# Shaping a nanobody against a SpoVT-AbrB domain protein

The starting design is a nanobody that sets all three CDR loops against its target, a bacterial SpoVT-AbrB domain-containing protein.

Target sequence: MPQMTKGGKYIFGWSKIKKDGKLSLPTMVIKEYKLEKEKYIYIVSGSKQTGGFCVMPESLLSDSKLNSILVRNKCLAERSLKEGELILYKGRMYGWLSLNGTNVNIPQSLMDSLGVNIGDKLLAIRSSNIAFTMGFRGSLIDKANNFTGKIETF

Starting nanobody: QVQLQESGGGLVQAGGSLRLSCTTSGFLSGDYVNSWFRQAPGEEREFVGAIPTNGNLTDYADSVKGRFTISRDNAKNTFYLQMNSLKTEDTAVYYCAKRKLSPDPHTEVVPDYWGQGTQVTVSS

The two are predicted to dock like this:
Amino acid sequence: MPQMTKGGKYIFGWSKIKKDGKLSLPTMVIKEYKLEKEKYIYIVSGSKQTGGFCVMPESLLSDSKLNSILVRNKCLAERSLKEGELILYKGRMYGWLSLNGTNVNIPQSLMDSLGVNIGDKLLAIRSSNIAFTMGFRGSLIDKANNFTGKIETF
Amino acid sequence: QVQLQESGGGLVQAGGSLRLSCTTSGFLSGDYVNSWFRQAPGEEREFVGAIPTNGNLTDYADSVKGRFTISRDNAKNTFYLQMNSLKTEDTAVYYCAKRKLSPDPHTEVVPDYWGQGTQVTVSS
Repeated sequence: MPQMTKGGKYIFGWSKIKKDGKLSLPTMVIKEYKLEKEKYIYIVSGSKQTGGFCVMPESLLSDSKLNSILVRNKCLAERSLKEGELILYKGRMYGWLSLNGTNVNIPQSLMDSLGVNIGDKLLAIRSSNIAFTMGFRGSLIDKANNFTGKIETF
Repeated sequence: QVQLQESGGGLVQAGGSLRLSCTTSGFLSGDYVNSWFRQAPGEEREFVGAIPTNGNLTDYADSVKGRFTISRDNAKNTFYLQMNSLKTEDTAVYYCAKRKLSPDPHTEVVPDYWGQGTQVTVSS
């Protein structure tokens, strides 16, 4: 199920958490969000109940109406927080990660807070023109796990 | 049915301290952000501080940072607002609230549950 609805949720593929927390993003995510030129991403963390996290590339976030997240939180904008460390802002948990080519590394502390482990798969889902989700639990994840066709794993 | 109940409000002298409690009755599954809001007469309701049900991250309004501390005791289904160095401008009705934690940056951040409020009055 690579696309759920016209103009709705699109599934880019799975990303498997590899050794040292390495997560390779699907090629279509890289293309659609123009990640080739990005050095950093910002995240909105889920919880142990949901797992997963939402991703906003630095340049797309900065150019959007959501730029207030960076304006109001210098520790995110300047990345003076430790990579993967989270802050609470207006009811959401934000952090940043380095993007190296097509890969991010999920720090162990972030994996613990999400309740995910090496070997787990996260589903890459379009959320908006500036954000995609790396989902772990939910109805769409269940549908993807039960899909009889092929969803590429990266 | 989930209900939130504030307690601990009252009259206090400027420079004094007060501790508010918010107790949840009923079953509430999932991860929530526990928040305090306040509303002075003729003013809009304003954010005071927040702490998630799990973890030790906190968020505070600039006007209270350094004076107020939010904490929780999950075993008692209770979270707290410790208010120190109180000023007359802290006079308000204080509300506790809970919102289900969501990683979607596009959704509105609106509490799912509200308490009925407790009055805090700071006299000069």

Residues are numbered sequentially along each chain, not by an antibody scheme. All structures and binding effects come from computer modelling rather than measurement.

In CDR1, Asp31 hydrogen-bonds to target Ser47 and Gln49. In CDR2, Leu57 and Asp59 lie along the target strand from Leu86 to Leu88. CDR3 hydrogen-bonds to target Gly91, Arg92 and Ser128, and seats its Pro105 in a hydrophobic patch formed by target Val44, Cys54, Met56 and Leu66. Each trial mutates the current lead, the best nanobody so far.

## 1. Position 106

What happens when His106 is mutated to Tyr?

Predicted binding is reduced. Like histidine, this CDR3 tyrosine hydrogen-bonds to target Ser128 and rests against Ile130, and it also reaches target Leu66. However, binder Thr107 loses a hydrogen bond to target Arg92, and binder Val109 leaves target Lys90. The larger ring may unsettle the rest of the loop.

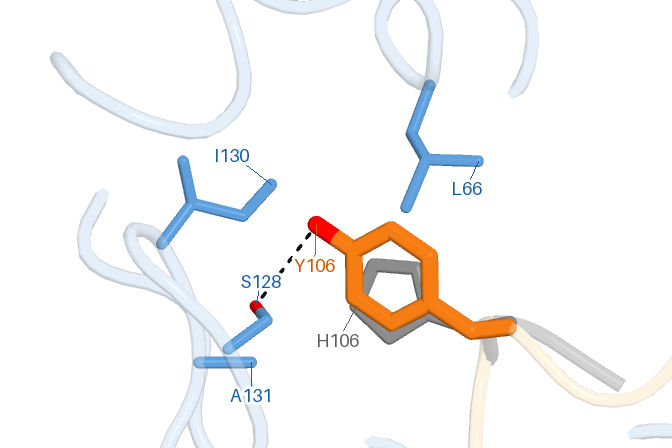
His106 to Tyr beside target Leu66, Ser128 and Ile130, with the old side chain gray, the new one orange and target residues blue. These views use one predicted model apiece and draw its polar contacts as dashes; the text goes by what most predictions agree on, which may be fewer bonds.

## 2. Position 104

How does Asp104 to Glu in CDR3 fare?

The calculation disfavors it. The backbone hydrogen bond to target Arg92 survives, but binder Pro105 loses target Leu66 and binder His106 loses target Ser128. Since the charge is the same, the extra length probably shifts these neighbors.

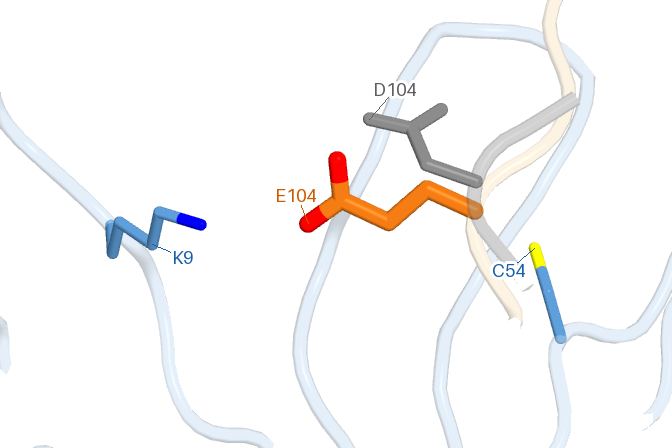
Asp104 to Glu, with target Lys9 and Cys54.

## 3. Positions 59 and 99

What follows from pairing Asp59 to Leu with Arg99 to Tyr?

The pair is predicted to be very harmful. In the current lead, Asp59 and Arg99 hydrogen-bond to the target backbone at Lys90 and Gly91, respectively. The variant cannot be placed reliably, so its contacts are unknown. A leucine side chain cannot hydrogen-bond, which is one plausible cost.

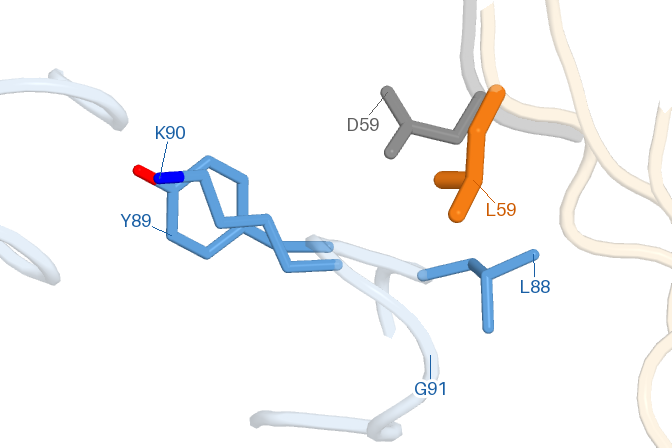
Asp59 to Leu, overlaid on the earlier pose near target Leu88 and Lys90.

## 4. Positions 101 and 109

How does CDR3 take two aromatic mutations, Leu101 to Trp and Val109 to Phe?

Predicted binding is sharply reduced. Leu101 originally lies against target Ser47 and Met93, and Val109 against target Lys90. No dependable arrangement emerges with the rings in place, suggesting that at least one is too bulky.

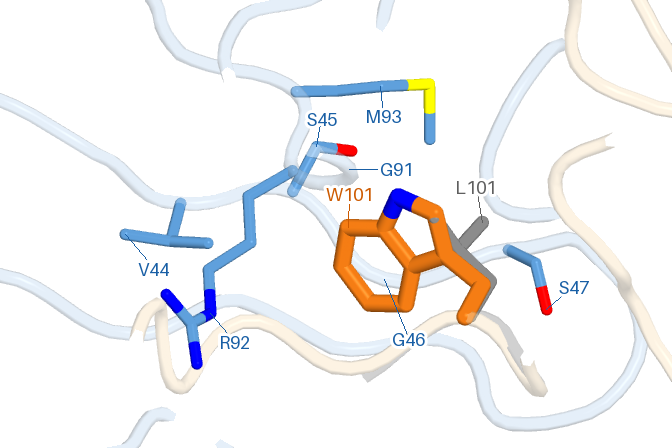
Leu101 to Trp, superimposed on the earlier pose beside target Ser47 and Met93.

## 5. Positions 50 and 102

What is the effect of Ala50 to Tyr in CDR2 with Ser102 to Gly in CDR3?

This variant is far inferior by the score. Ala50 only grazes target Leu88, as Ser102 does target Val44 and Arg92, yet replacing them leaves the binding mode uncertain. Tyrosine might crowd the interface, or glycine might loosen the loop.

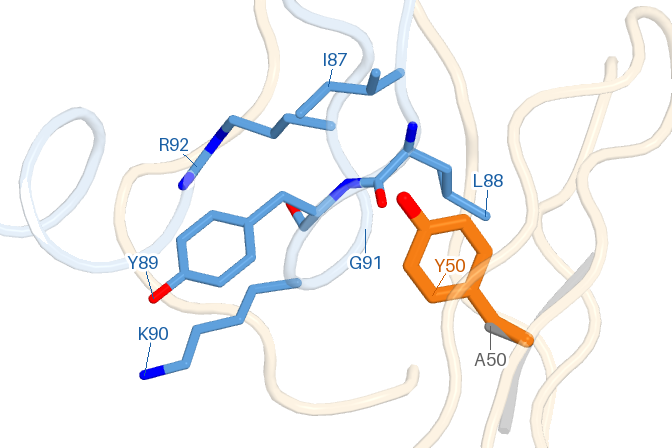
Ala50 to Tyr, laid over the earlier pose near target Ile87 through Arg92.

## 6. Positions 59 and 105

Do Asp59 to Met and Pro105 to Phe help or hurt?

Together they are expected to reduce affinity greatly, and the model finds no convincing fit. Methionine cannot reproduce aspartate's hydrogen bond to target Lys90. Phenylalanine is hydrophobic, like the patch around target Val44 and Met56, but it lacks proline's compactness and backbone restraint. Either change could be responsible.

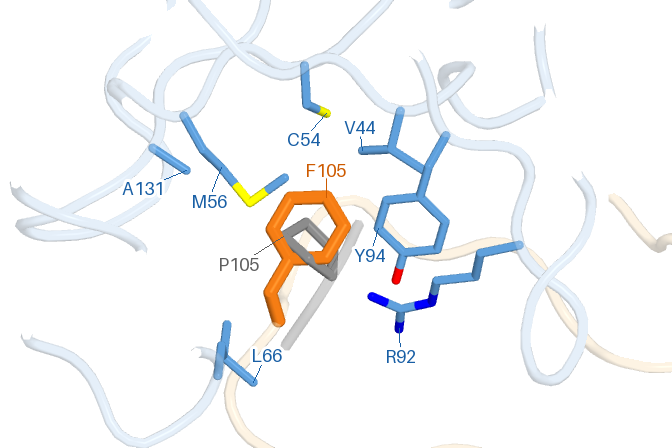
Pro105 to Phe among target Val44, Cys54, Met56 and Leu66.

## 7. Positions 54 and 109

What comes of Asn54 to Phe together with Val109 to Leu?

Predicted binding is improved, and this design becomes the current lead. Leu109 keeps valine's contact with target Lys90 and extends to target Arg92, which also gains a hydrogen bond from the backbone of binder Pro105. Leucine may suit the long nonpolar stems of these basic residues. Position 54 in CDR2 has no consistent target contact before or after, but its contribution cannot be separated out.

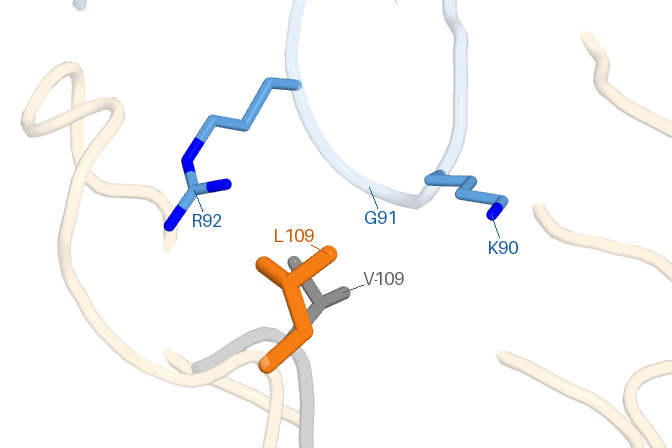
Val109 to Leu beside target Lys90, Gly91 and Arg92.

## 8. Position 31

How does a charge reversal in CDR1, Asp31 to Arg, turn out?

It is strongly disfavored by the calculation. Aspartate sits against target Ser47 and hydrogen-bonds to it, whereas the arginine variant has no trustworthy placement. A long, positive side chain may fit poorly against this loop, which includes target Lys48.

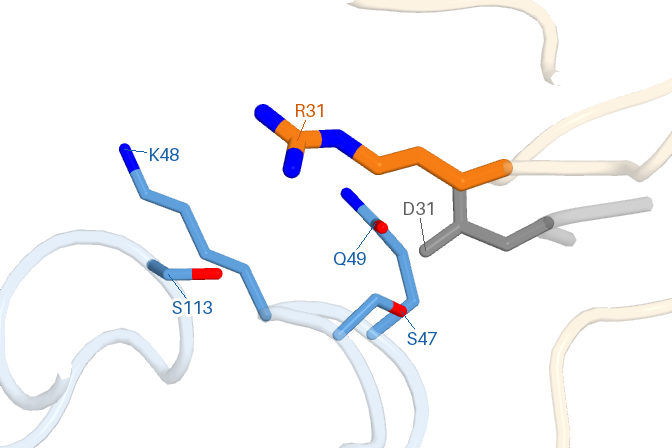
Asp31 to Arg near target Ser47, Lys48 and Gln49.

## 9. Positions 105 and 106

What do Pro105 to Trp and His106 to Leu do to the interface?

They are predicted to be harmful. Trp105 leans on target Arg92 instead of occupying proline's hydrophobic patch. Leu106 gives up the hydrogen bond to target Ser128 and the contact with target Ile130. Binder Pro103 also trades target Val44 for Gly52 and Phe53, suggesting that the loop has moved.

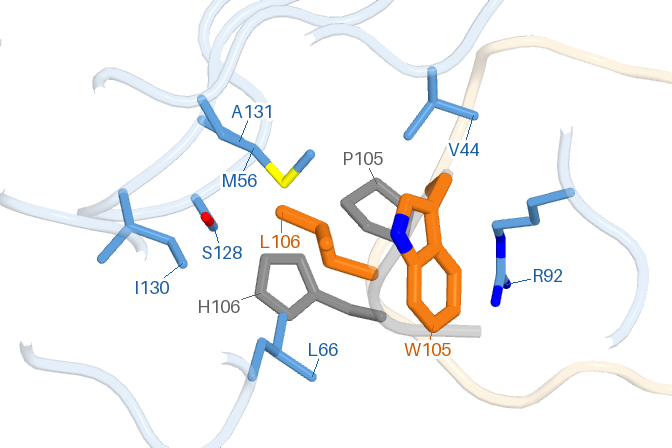
Pro105 to Trp and His106 to Leu, with target Val44, Met56, Arg92 and Ser128.

## 10. Positions 99 and 109

How does Arg99 to His combine with Leu109 to Pro?

The result is superior by the score, and both mutations join the current lead. His99 preserves the hydrogen bond to the target's Gly91 backbone and now nestles against that residue. Pro109 touches target Gly91 and Arg92, where leucine touched Lys90 and Arg92. Binder Asp31 gains a hydrogen bond to the target's Lys48 backbone, while binder Pro105 loses its bond to Arg92.

Less positive charge near target Arg92 could help, as could a stiffer CDR3, but neither mutation is tested alone.

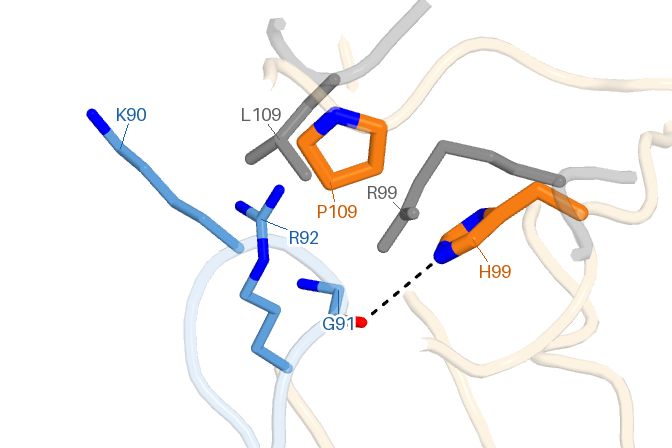
Arg99 to His and Leu109 to Pro around target Lys90, Gly91 and Arg92.

## 11. Positions 30 and 101

What results from Gly30 to Asn in CDR1 with Leu101 to Pro?

A large reduction in affinity is expected. Asn30 loses glycine's faint contact with target Gln49. Pro101 retains target Ser47 but no longer reaches Met93, which binder Leu57 loses too. New contacts elsewhere with target Gln49 and Phe53 do not compensate, so uncovering the hydrophobic Met93 may be costly.

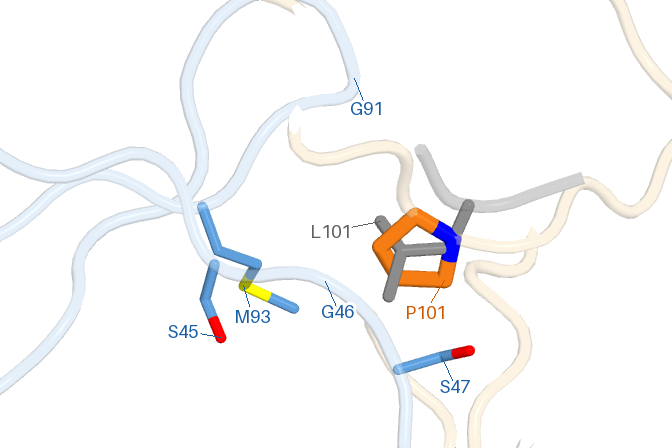
Leu101 to Pro beside target Gly46, Ser47 and Met93.

## 12. Positions 31 and 59

What happens with Asp31 to Ile plus Asp59 to Tyr?

The calculation heavily disfavors the pair. In the current lead, these aspartates hydrogen-bond to the target backbone at Lys48 and Lys90, respectively. The variant yields no reliable complex, possibly because its bulkier, less polar side chains cannot maintain those links.

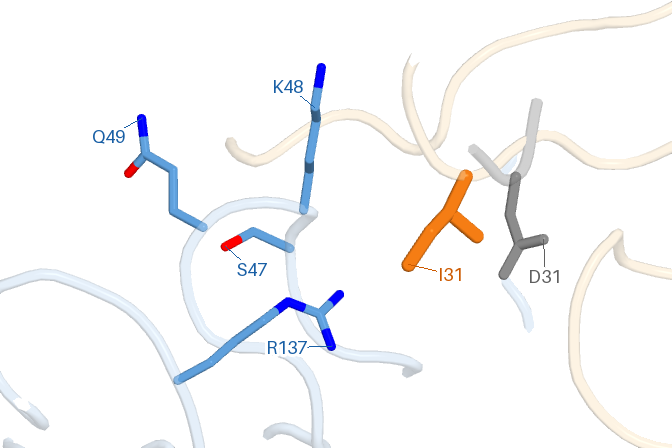
Asp31 to Ile near target Ser47, Lys48 and Gln49.

## 13. Positions 50 and 105

How does the design respond to Ala50 to Met and Pro105 to Tyr?

Predicted binding is greatly reduced, and the nanobody's position becomes uncertain. Both mutations enlarge compact residues, one beside target Leu88 and the other in the patch around target Met56. Every aromatic tried at position 105 accompanies a setback, though always with a second mutation.

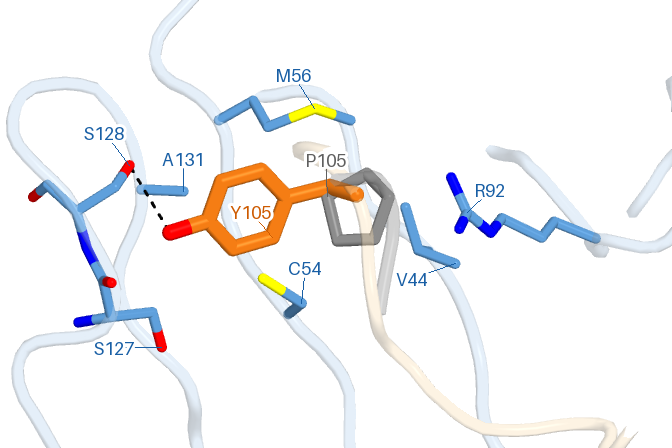
Pro105 to Tyr among target Val44, Cys54, Met56 and Arg92.

## 14. Positions 57 and 59

What is the outcome of Leu57 to Trp and Asp59 to Leu in CDR2?

This combination is predicted to be highly harmful. Leu57 fits against target Leu86, Ile87, Leu88 and Met93, while Asp59 bonds to the target's Lys90 backbone. The new contacts cannot be assigned with confidence. Tryptophan may overfill a well-matched site, or the missing hydrogen bond may dominate.

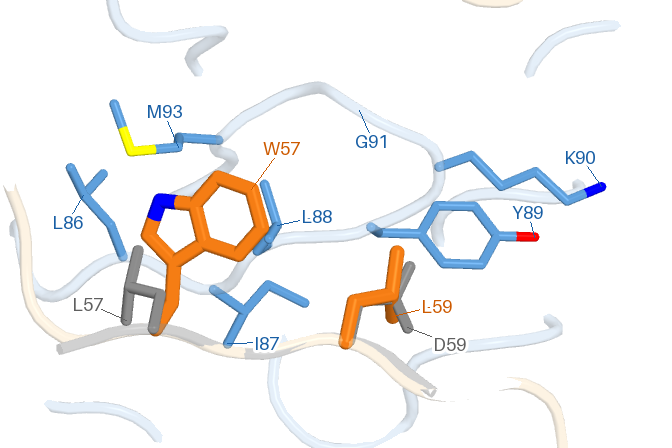
Leu57 to Trp and Asp59 to Leu, overlaid on the earlier pose with target Leu86, Leu88, Lys90 and Met93.

## 15. Positions 104 and 107

How do Asp104 to Tyr and Thr107 to Tyr perform in CDR3?

By the score, the variant is markedly inferior. Both positions keep their backbone hydrogen bonds to target Arg92, but Tyr107 merely rests against it where threonine's side chain formed a hydrogen bond. Binder Pro105 also loses target Leu66. Aromatic packing seems a poor exchange for the original polar arrangement.

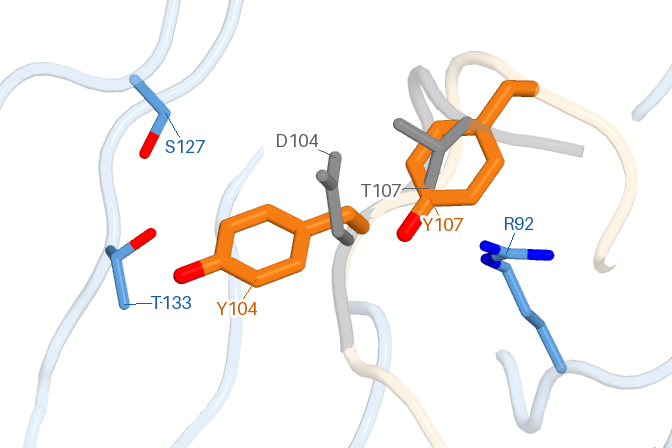
Asp104 to Tyr and Thr107 to Tyr, with target Arg92, Ser127 and Thr133.

## 16. Position 55

What does Gly55 to Thr do in CDR2?

It is expected to enhance affinity and is carried into the current lead. Glycine has no persistent target contact, and threonine only brushes target Met93. Nearby, however, binder Pro52 now meets target Leu88, and binder Phe54 settles against target Ser47 and Met93. Threonine probably acts by reshaping the loop. The gain comes despite binder Asp31 losing its bond to target Lys48 and binder Pro103 leaving target Gly46.

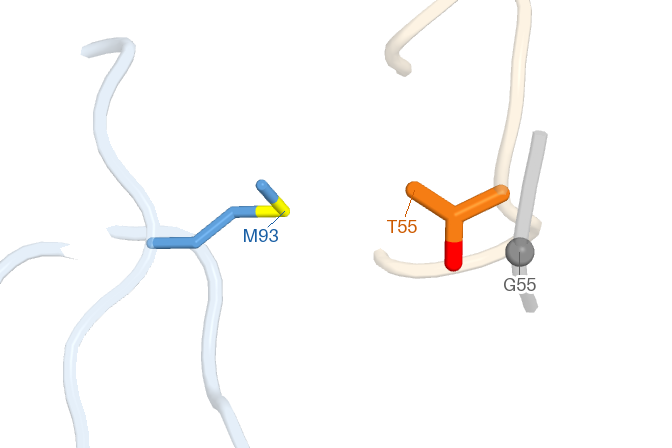
Gly55 to Thr beside target Met93.

## 17. Positions 58 and 59

What follows from Thr58 to Ser alongside Asp59 to Met?

Predicted binding is severely reduced, with no credible docking arrangement. Thr58 only skims target Leu88, whereas Asp59 both presses against it and hydrogen-bonds to target Lys90. Losing aspartate is the likelier cause, since every variant replacing it fares very poorly, although none isolates that change.

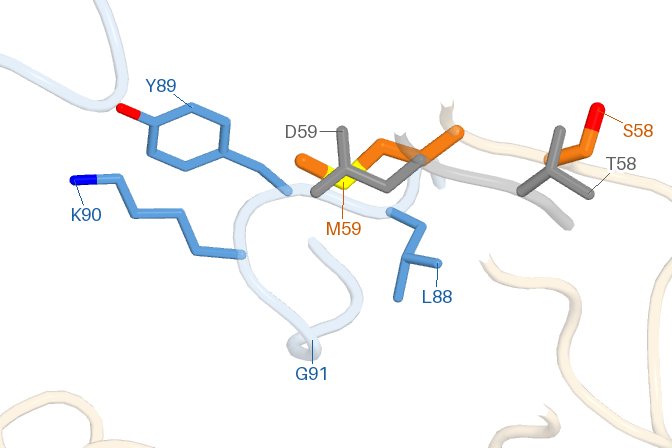
Thr58 to Ser and Asp59 to Met near target Leu88, Tyr89 and Lys90.

## The resulting design

The best design comes from trial 16 and is far superior to the start by the score. It carries Asn54 to Phe, Gly55 to Thr, Arg99 to His and Val109 to Pro, the last by way of leucine. Its confidently modelled interface also includes a salt bridge from framework Asp62 to target Arg72.

Final nanobody: QVQLQESGGGLVQAGGSLRLSCTTSGFLSGDYVNSWFRQAPGEEREFVGAIPTFTNLTDYADSVKGRFTISRDNAKNTFYLQMNSLKTEDTAVYYCAKHKLSPDPHTEPVPDYWGQGTQVTVSS

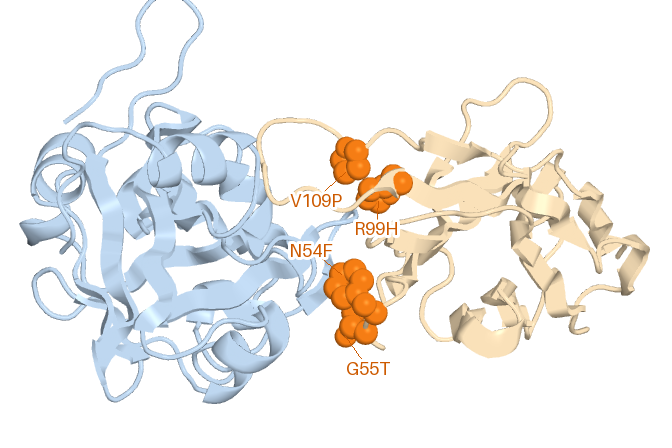
The final complex, with the target pale blue, the binder pale orange and side chains that differ from the start as orange spheres.

## What this target wants

In CDR3, the predictions favor compact Pro105 in the target's hydrophobic patch, His106 against target Ser128, and short, polar Asp104 and Thr107 by target Arg92. His99 and Pro109 are favored as a pair beside target Gly91 and Arg92.

In CDR2, they favor hydrophobic Leu57 and Phe54 over target Met93, apparently supported by Thr55. They also favor keeping the hydrogen-bonding aspartates at binder positions 31 and 59, facing target Ser47 and Lys90.

The clearest changes to avoid are Asp31 to Arg, Asp104 to Glu and His106 to Tyr, each disfavored alone. Paired mutations also argue against replacing binder Asp59 or Leu101, or adding bulk at positions 50, 57, 105 and 107. Overall, the predictions favor preserving the close-fitting core and refining the loop residues around it.